Antibody Fv design against a bacterial NifU C-terminal domain protein

The target was a bacterial NifU C-terminal domain-containing protein, from a family associated with iron-sulfur cluster assembly.

Target sequence: MTQAWDDLPPTREAVESWLDQIRPALVADGGNVELNVVDRDGTVRIALEGACTDCPTRLATLRPGIEEPLREALAGIPAVIAVDS

The binder was an antibody Fv of 220 residues, made up of heavy chain (HC) and light chain (LC) variable domains.

Starting design: VH: DVQLQESGPSLVKPSQTLSLTCSVTGDSIRRQKWSWIRKFPGNRLEYMGYVFNIEYLYYNPSLKSRISITRDTSKNQYYLDLNSVTTEDTATYYCANSQGVYWGQGTLVTVSA VL: DIVLTQSPATLSVTPGNSVSLSCRASQSVTFFLHWYQQKSHESPRLLIKFRANLESGIPSRFSGSGSGTDFTLSINSVETEDFGMYFCQQGASRPSTFGGGTKLEIK

Here is the predicted structure of the unmutated complex.
């Protein structure tokens, strides 16, 4: 029908907007998140900061705590990867 | 502003397919994931699934063999098909964006002989 | 599936008093817990996302708290327009699931 841009990754702005929604909860739990980059293929790279007792999983086990909710909220994200800050 | 409206039959016979349409105005359906949620008598809500495109679909496993969610970007509509219905499928059906911000008004579908 | 158990099932209150509604999850949802209001003949209305993040346009008398498996929606000084059903929803694990609801009614 139209160009298949629906299959394109989300914009940096869309990912940042979602992360901003969870930041109050992360900060209250003693952590934070910073968006590094959204790759051309849609992979989201984030830097995790701080330690928290009730963050979405431990910071080292990002996948089920943030990846699934982020991928449920936005389309076109094949993976979410924690990077060093 | 974004508005959603469900349409379709209010009465469906057992063993038939329940087919509903959600019409979206105020934004393109290509930009979000779009969900179907139903509310049974007794106030139990069930998340049925969503559509974005053919590669990004989700169906609740409880419905997997019976459910299909599709879209038509030219009409800015998306659809629910639920096959082989029984009286247990009687519910109010809602369309919504997947983030839960925009909802249709809901449409009651009764399944009875 | 993660089961969300809301209590009480019905809560009767005189306008002006404060109330708390409970939602308990069968396993941790961390902070991916959302609250909706649904009045008679209306669609659900999102009140709170991510445990405590108040949606735009929602009065500040609504607040959320909790973590892990135990969550609370608080309404400070209930107003007549607040009567209706309240549902929690978890977004941590597929399928997303809803609690059974709490009916807030006038005493």
């Amino acid at each position: 029908m139209t160009q298949a841009w629906d299959d394109l990754p989300p914009t940096r702005e869309a990912v940042e907007s979602w992360l901003d929604q969870i930041r109050p909860a992360l900060v209250a739990d003693g952590g934070n998140v910073e968006l590094n980059v959204v790759d051309r293929d849609g992979t989201v790279r984030i830097a995790l900061e701080g330690a928290c007792t009730d963050c979405p999983t431990r910071l080292a086990t990002l996948r089920p705590g943030i990846e699934e909710p982020l991928r449920e909220a936005l389309a076109g994200i094949p993976a979410v990867i924690a990077v060093d800050s | 502003d974004v508005q959603l409206q469900e349409s379709g039959p209010s009465l469906v016979k057992p063993s038939q397919t329940l087919s509903l349409t959600c019409s979206v105005t105020g934004d393109s359906i290509r930009r979000q994931k779009w969900s179907w949620i139903r509310k049974f008598p007794g106030n139990r809500l069930e998340y049925m699934g969503y559509v974005f495109n053919i590669e990004y679909l989700y169906y609740n496993p409880s419905l997997k063999s019976r459910i299909s969610i599709t879209r038509d970007t030219s009409k800015n509509q998306y659809y629910l098909d639920l096959n082989s219905v029984t009286t247990e499928d009687t519910a109010t059906y809602y369309c919504a964006n997947s983030q839960g911000v925009y909802w249709g008004q809901g449409t009651l579908v009764t399944v009875s002989a | 599936d993660i089961v969300l158990t809301q209590s009480p099932a019905t809560l009767s209150v005189t306008p002006g008093n404060s109330v708390s509604l409970s939602c308990r999850a069968s396993q941790s949802v961390t902070f991916f817990l959302h609250w909706y209001q649904q009045k008679s003949h209306e669609s659900p209305r999102l009140l709170i996302k991510f445990r405590a993040n108040l949606e735009s346009g929602i009065p500040s008398r609504f607040s959320g708290s909790g973590s892990g498996t135990d969550f609370t929606l608080s309404i400070n000084s209930v107003e007549t327009e607040d009567f209706g059903m309240y549902f929690c929803q978890q977004g941590a694990s597929r399928p997303s699931t809803f609690g059974g609801g709490t009916k807030l009614e006038i005493k």

The site took in two helical stretches of the target and the loops near them. One stretch contributed W18, Q21, I22, A25, L26, A28 and D29, and the other I66, P69, R71, E72 and A73. The loop residues were W5, D6 and D7 near the N-terminus, G65, and the run from L74 to P78.

All structures and binding outcomes here came from prediction, and none was measured. Binder residues carry the prefix HC or LC and are numbered sequentially along each chain, not by an antibody numbering scheme; residues without a prefix belong to the target. Each mutant was made from, and compared with, the best design at that point, called the parent.

1. LC N53L replaced an asparagine in CDR-L2 that hydrogen-bonded to the backbone of Q21. The mutant was expected to be a stronger binder, and it became the parent. The leucine gave up the hydrogen bond and rested against Q21 instead. Elsewhere, LC S28 gained a hydrogen bond to D54, and LC R94 stopped packing against E72. An exposed hydrogen bond is often worth little because water competes for it, so nonpolar contact with the helix may have been the better use of this position.

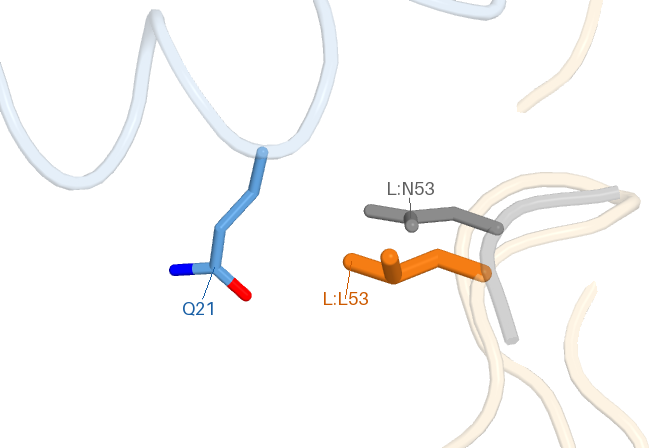
LC N53L beside Q21, with the old side chain in gray, the new one in orange and the target in blue. Throughout, dashed lines are the polar contacts of just the one model drawn; some don't hold up in repeat predictions, and the text doesn't count them.

2. HC Y56Q changed a CDR-H2 tyrosine that lay against L8 and G76. The replacement was predicted to boost binding and was carried forward. The glutamine lost the contact with L8 but stayed against G76, and it formed hydrogen bonds to the backbone of G76 and I77. Loops leave backbone groups available that a helix would pair internally, and a flexible, neutral amide probably suited them better than the aromatic ring had.

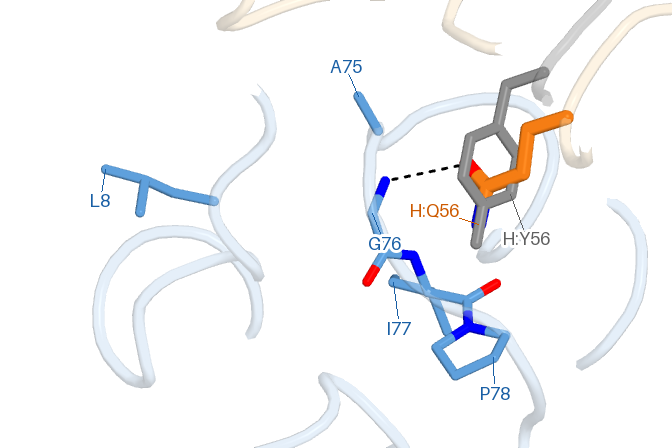
HC Y56Q with target residues L8, A75, G76, I77 and P78.

3. In CDR-H3, HC S98I replaced a serine that only grazed E72. Predicted affinity was higher, and this mutant took over as the parent. The isoleucine packed against A73, while HC Q99 ceased to pack on that residue and LC F32 lost its contact with G65. The likely benefit was that a larger, nonpolar side chain could reach and cover the alanine at the end of the helix, a surface the serine had left unused.

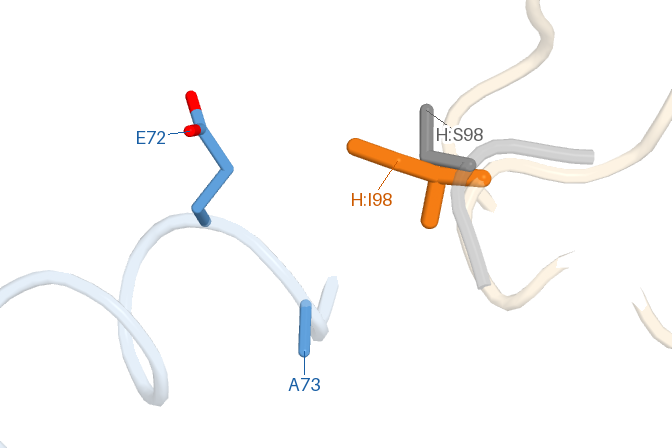
HC S98I with E72 and A73 of the target.

4. LC F32V was made in CDR-L1, where the phenylalanine sat against W18, I66 and P69. It was expected to reduce affinity sharply, and the parent was retained. The valine touched G65 and P69 but reached neither W18 nor I66, and the binder shifted on the target. LC F31 and LC R51 picked up contacts with G65 and A25, while HC R30, HC F52 and HC N53 lost packing against D6, G76 and D7, respectively. Valine was apparently too short to span the hydrophobic patch between the helices, so being nonpolar was not enough.

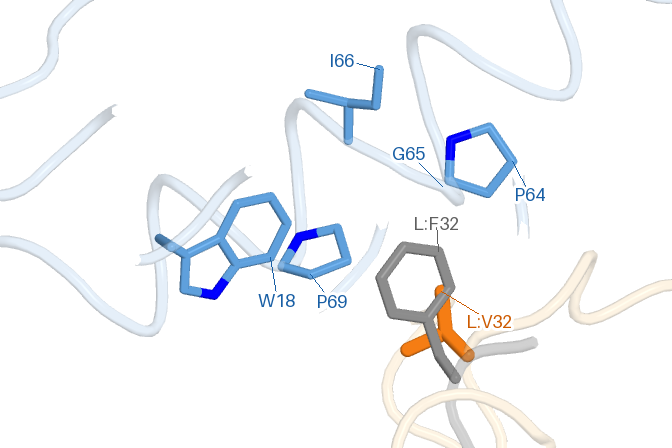
LC F32V among target residues W18, P64, G65, I66 and P69.

5. HC F52H altered a CDR-H2 phenylalanine that contacted D7, A75 and G76. Predicted affinity was about the same, and the replacement was not kept. The histidine packed only against A75. In addition, LC R94 regained its packing on E72, and HC K33 came close to the like charge of the target's R71. A smaller, more polar ring seemed to be adequate here, which suggested that covering A75 mattered more than reaching its neighbours.

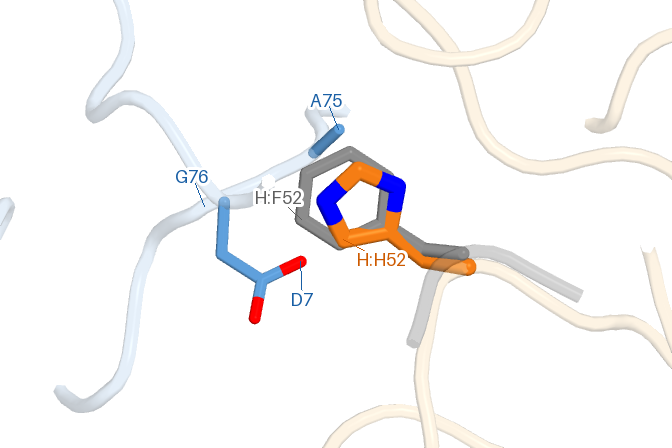
HC F52H next to D7, A75 and G76.

6. LC F32Y added a hydroxyl to the ring that packed against W18, I66 and P69. The mutant was expected to bind about as well as the parent, which stayed in place. The tyrosine kept W18 and P69, exchanged I66 for G65, and hydrogen-bonded to the G65 backbone. LC R51 gained packing on A25, and HC N53 lost its packing on D7. Unlike valine, tyrosine still bridged W18 and P69, which was probably what this position required. The extra hydrogen bond brought no evident net gain.

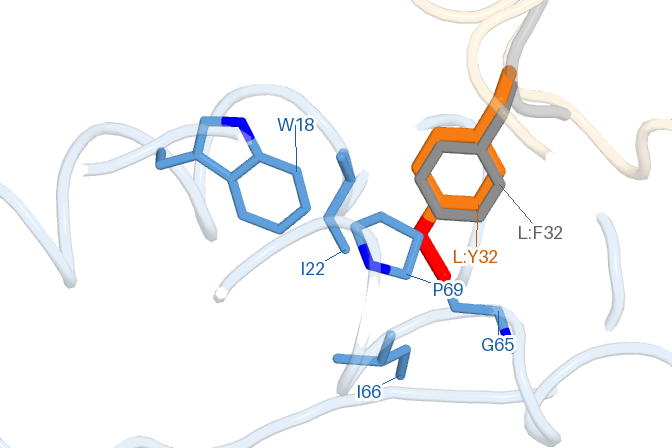
LC F32Y with target residues W18, I22, G65, I66 and P69.

7. HC I54D put an acidic residue in place of a CDR-H2 isoleucine that had no consistent contact with the target. It was predicted to leave binding essentially unchanged and was not carried forward. The aspartate made no lasting contact either. Although its neighbours in the loop were part of the interface, this side chain presumably lay too far from the target for a switch from hydrophobic to charged to matter.

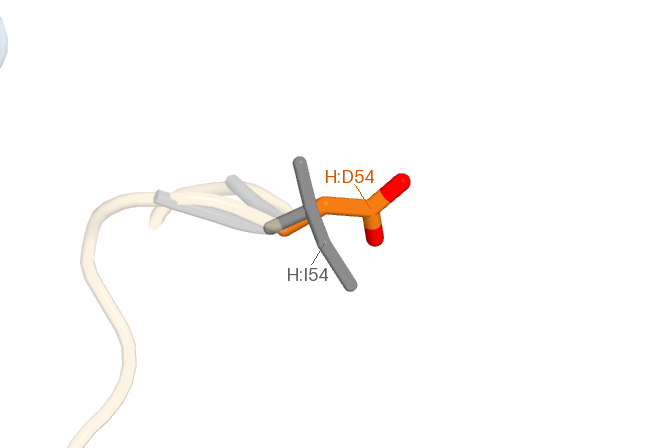
HC I54D, with no target residue close enough to be drawn.

8. LC R94S shortened a CDR-L3 arginine that formed a salt bridge with E72 and also lay near the positive charge of the target's R71. Predicted affinity hardly moved, so the parent stood. The serine only brushed E72, and HC K33 now sat close to R71. Losing the salt bridge may have been offset by relief of the arginine's repulsion from R71, or the bridge may have been too exposed to contribute much in the first place.

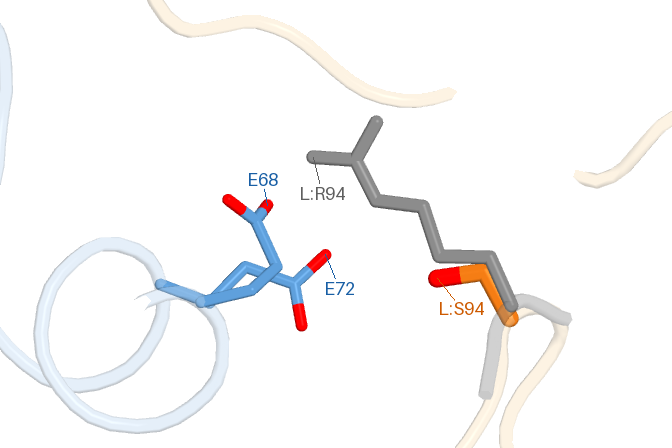
LC R94S with the target's E68 and E72.

9. HC F52N exchanged the phenylalanine lying on D7, A75 and G76 for a small amide. The mutant was expected to be a much weaker binder and was set aside. No reliable pose was obtained, so the asparagine's contacts could not be assigned. Since histidine had been tolerated, polarity alone was an unlikely cause. The more plausible one was the loss of a flat ring to cover A75.

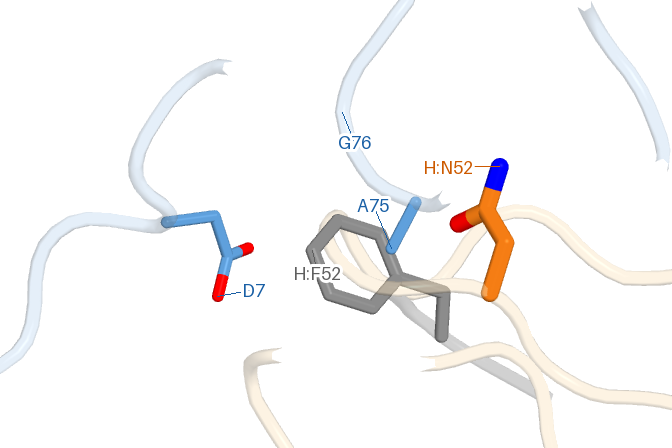
HC F52N laid onto the parent's pose, with D7, A75 and G76.

10. LC F50E replaced the CDR-L2 phenylalanine that packed against W18, Q21 and I22. It was predicted to diminish binding greatly, and the parent was kept. The mutant could not be placed on the target with confidence. The ring had covered a largely hydrophobic face of the helix, where a carboxylate would have to shed water with no positive partner among those residues. That cost, together with the lost aromatic packing, was the probable explanation.

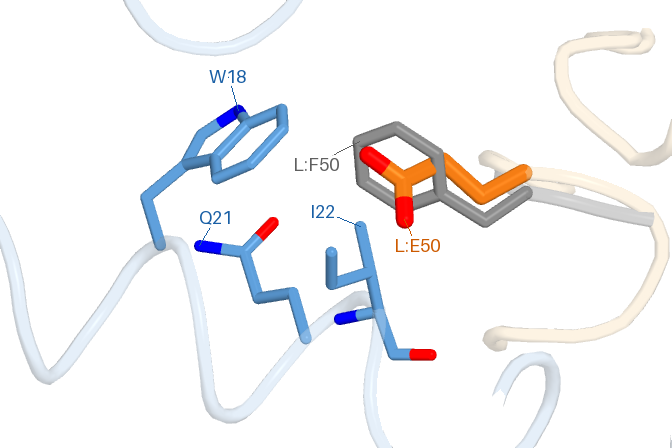
LC F50E superimposed on the parent's pose, with W18, Q21 and I22.

11. HC Q56K changed the glutamine that hydrogen-bonded to the backbone of G76 and I77. Predicted affinity was far lower, and the glutamine stayed. The lysine made neither bond and brought its positive charge near the target's R71. HC N53 also lost its packing on D7, and the framework residue HC R71 lost its salt bridge to D7, while LC F32 gained contact with G65. Charge repulsion probably compounded the loss of the backbone bonds, although lysine is similar to glutamine in reach and flexibility.

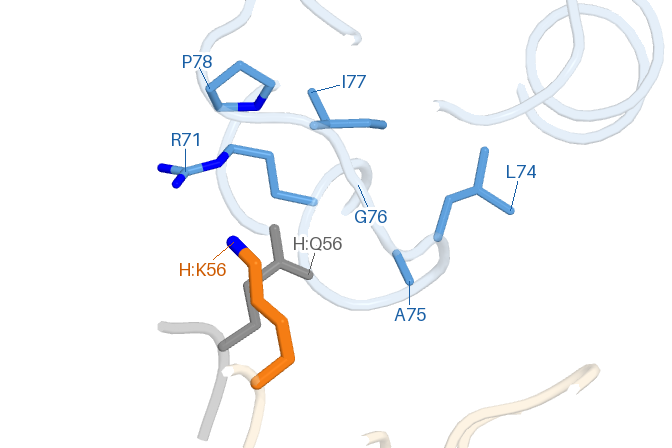
HC Q56K with the target's R71 and the stretch from L74 to P78.

12. HC K33P was made in CDR-H1, where the lysine hydrogen-bonded to the backbone of the target's R71 and E72 and packed against E72 and A75. The replacement was expected to reduce affinity severely and was dropped. Prediction gave no dependable pose for the complex. The lysine had been well placed to cap the end of the helix, where free backbone carbonyls favor a positively charged donor. Proline could offer neither the reach nor the donor, and it may also have distorted the antibody's own backbone.

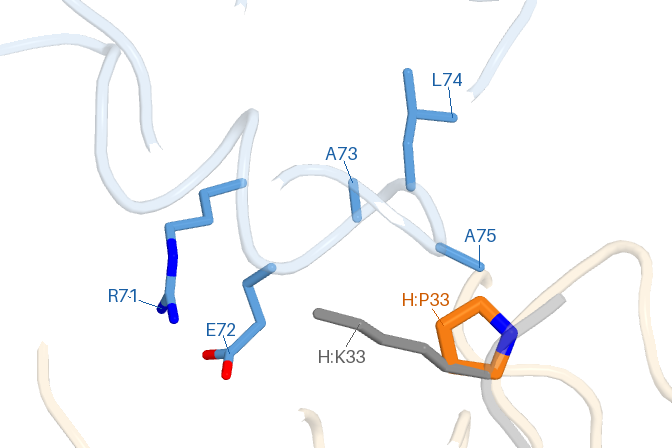
HC K33P laid onto the parent's pose, with target residues R71, E72, A73, L74 and A75.

13. HC F52Y placed a tyrosine where the phenylalanine touched D7, A75 and G76. No clear change in binding was predicted, and the parent remained as it was. The tyrosine packed on D7 and A75 but not G76. Elsewhere, LC R94 formed a salt bridge with E68, and HC K33 approached the like charge of the target's R71. Phenylalanine, histidine and tyrosine all covered A75 and fared alike, whereas asparagine fared much worse, which pointed to the aromatic ring as the feature that counted.

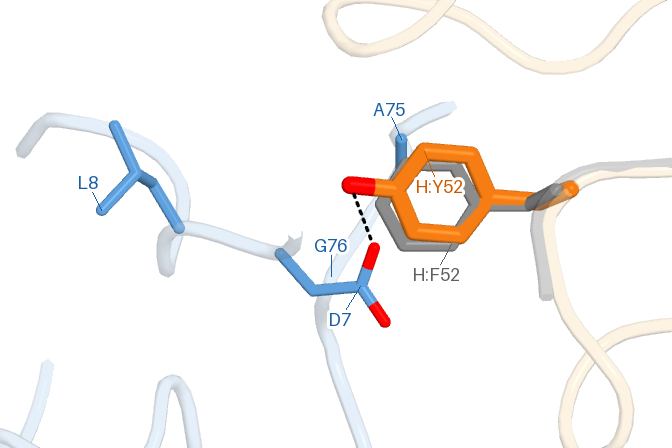
HC F52Y with D7, L8, A75 and G76 of the target.

14. HC R30Y replaced a CDR-H1 arginine that rested against D6. The mutant was expected to be a far weaker binder and was not adopted. The tyrosine packed against both W5 and D6, HC R31 gained contact with W5, and HC R71 formed a salt bridge with D6. However, HC F52 lost its packing on D7 and G76, and HC N53 lost its hydrogen bond to D7. The new contacts thus seemed to come at the expense of CDR-H2's hold on D7. Removing a positive charge beside two aspartates may also have hurt, though the contacts did not fully explain so large a drop.

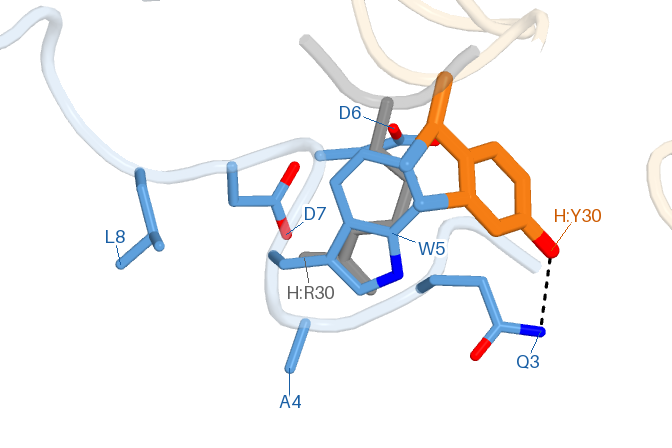
HC R30Y beside the target's N-terminal residues Q3 to L8, including W5, D6 and D7.

15. LC T30R lengthened a CDR-L1 threonine that had no persistent contact with the target. Predicted affinity was on a par with that of the parent, which was retained. The arginine reached the backbone of G65 and hydrogen-bonded to it, and HC R30 gained packing on L8. As with LC F32Y, a new bond to G65 gave no apparent advantage. Fixing a long, flexible side chain at the edge of the interface may have cost about as much as the bond returned.

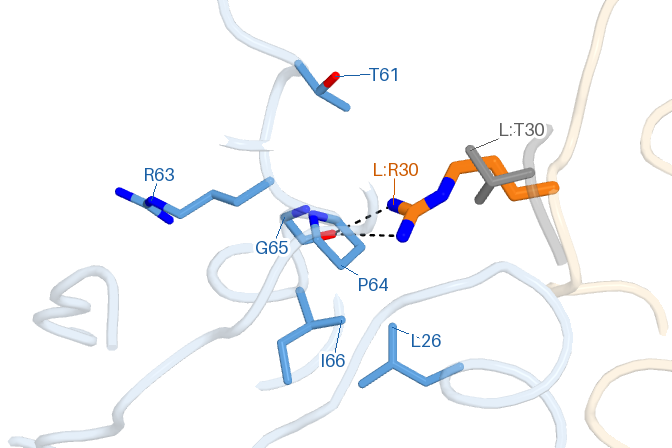
LC T30R with target residues L26, T61, R63, P64, G65 and I66.

16. LC T30N replaced the same threonine, which did not steadily touch the target, with an asparagine. It was expected to have little effect on affinity and was not kept. The asparagine made only glancing contact with D29, L62 and P64, while HC R30 and HC N53 lost their packing on D6 and D7, respectively. With threonine, arginine and asparagine all faring similarly, this position appeared to be peripheral and tolerant of varied polar side chains.

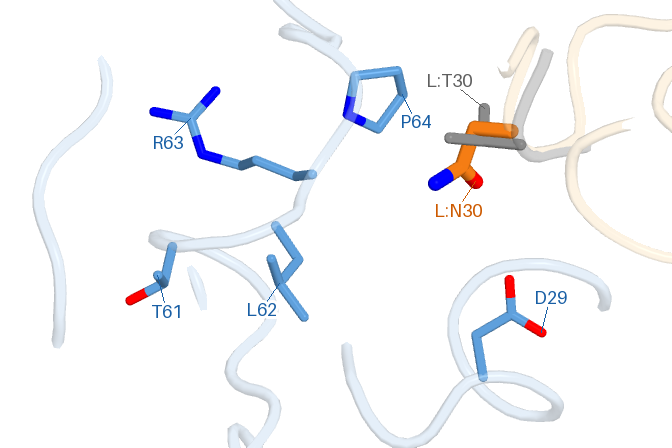
LC T30N near D29, T61, L62, R63 and P64.

17. HC K33Y substituted an aromatic residue for the lysine that bonded to the backbone of the target's R71 and E72 and lay against E72 and A75. It was predicted to diminish binding markedly, so the lysine was retained. As with proline, no convincing pose emerged. Tyrosine does not restrict the backbone as proline does, so the two results together suggested that the lysine side chain itself was needed. A bulky, neutral ring was probably a poor substitute for a slender chain delivering a positive charge to the helix end.

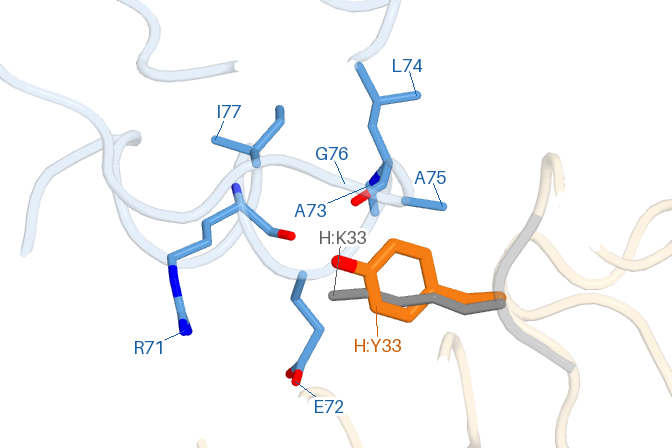
HC K33Y superimposed on the parent's pose, with target residues R71 to I77.

18. LC F32D put an aspartate in place of the phenylalanine that contacted W18, I66 and P69. Predicted affinity was much lower, and the replacement was discarded. The aspartate was left with only a faint contact to P69. Being both short and charged, it presumably could neither fill the hydrophobic patch nor sit comfortably beside it. This agreed with the valine and tyrosine mutants in indicating a need for a large aromatic side chain.

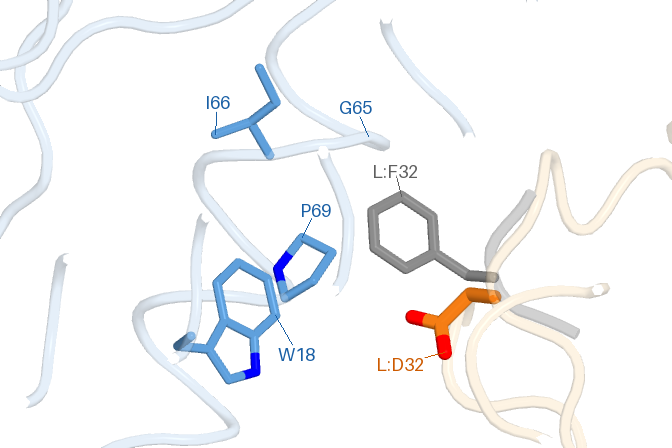
LC F32D with target residues W18, G65, I66 and P69.

The best design overall was mutant 3, which combined LC N53L, HC Y56Q and HC S98I. It was expected to be a much stronger binder than the starting design, and its interface was predicted with confidence.

Final design: VH: DVQLQESGPSLVKPSQTLSLTCSVTGDSIRRQKWSWIRKFPGNRLEYMGYVFNIEQLYYNPSLKSRISITRDTSKNQYYLDLNSVTTEDTATYYCANIQGVYWGQGTLVTVSA VL: DIVLTQSPATLSVTPGNSVSLSCRASQSVTFFLHWYQQKSHESPRLLIKFRALLESGIPSRFSGSGSGTDFTLSINSVETEDFGMYFCQQGASRPSTFGGGTKLEIK

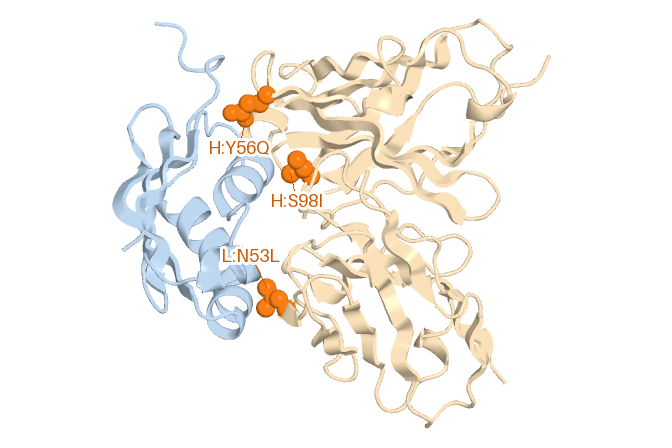
The whole final complex, with the target in pale blue, the binder in pale orange and the side chains that differ from the start as orange spheres.

On the light chain side, the predictions favored aromatic cover for the target's hydrophobic helical surface. LC F32, for which tyrosine served equally, spanned W18 and P69, and LC F50 lay on W18, Q21 and I22. Beside them, leucine was preferred to asparagine at LC 53, against Q21. LC F31 on I22, A25 and L26, the salt bridge from LC R51 to D29, and the hydrogen bond from LC K49 to Q21 completed this side of the model, but those residues were never varied.

On the heavy chain side, the predictions favored lysine at HC 33 for the backbone of the target's R71 and E72, an aromatic ring at HC 52 over A75, a neutral amide at HC 56 for the backbone of G76 and I77, and a nonpolar side chain at HC 98 against A73. They also favored keeping HC R30 by the acidic N-terminal segment, where HC N53 and HC R71 held D7.

The changes to avoid, according to the predictions, were small or acidic side chains at LC 32, an acid at LC 50, loss of the ring at HC 52, proline or tyrosine at HC 33, tyrosine at HC 30, and a positive charge at HC 56 near the target's R71. HC 54, LC 30 and LC 94 tolerated the replacements tried, and extra polar contacts around G65 brought no predicted gain.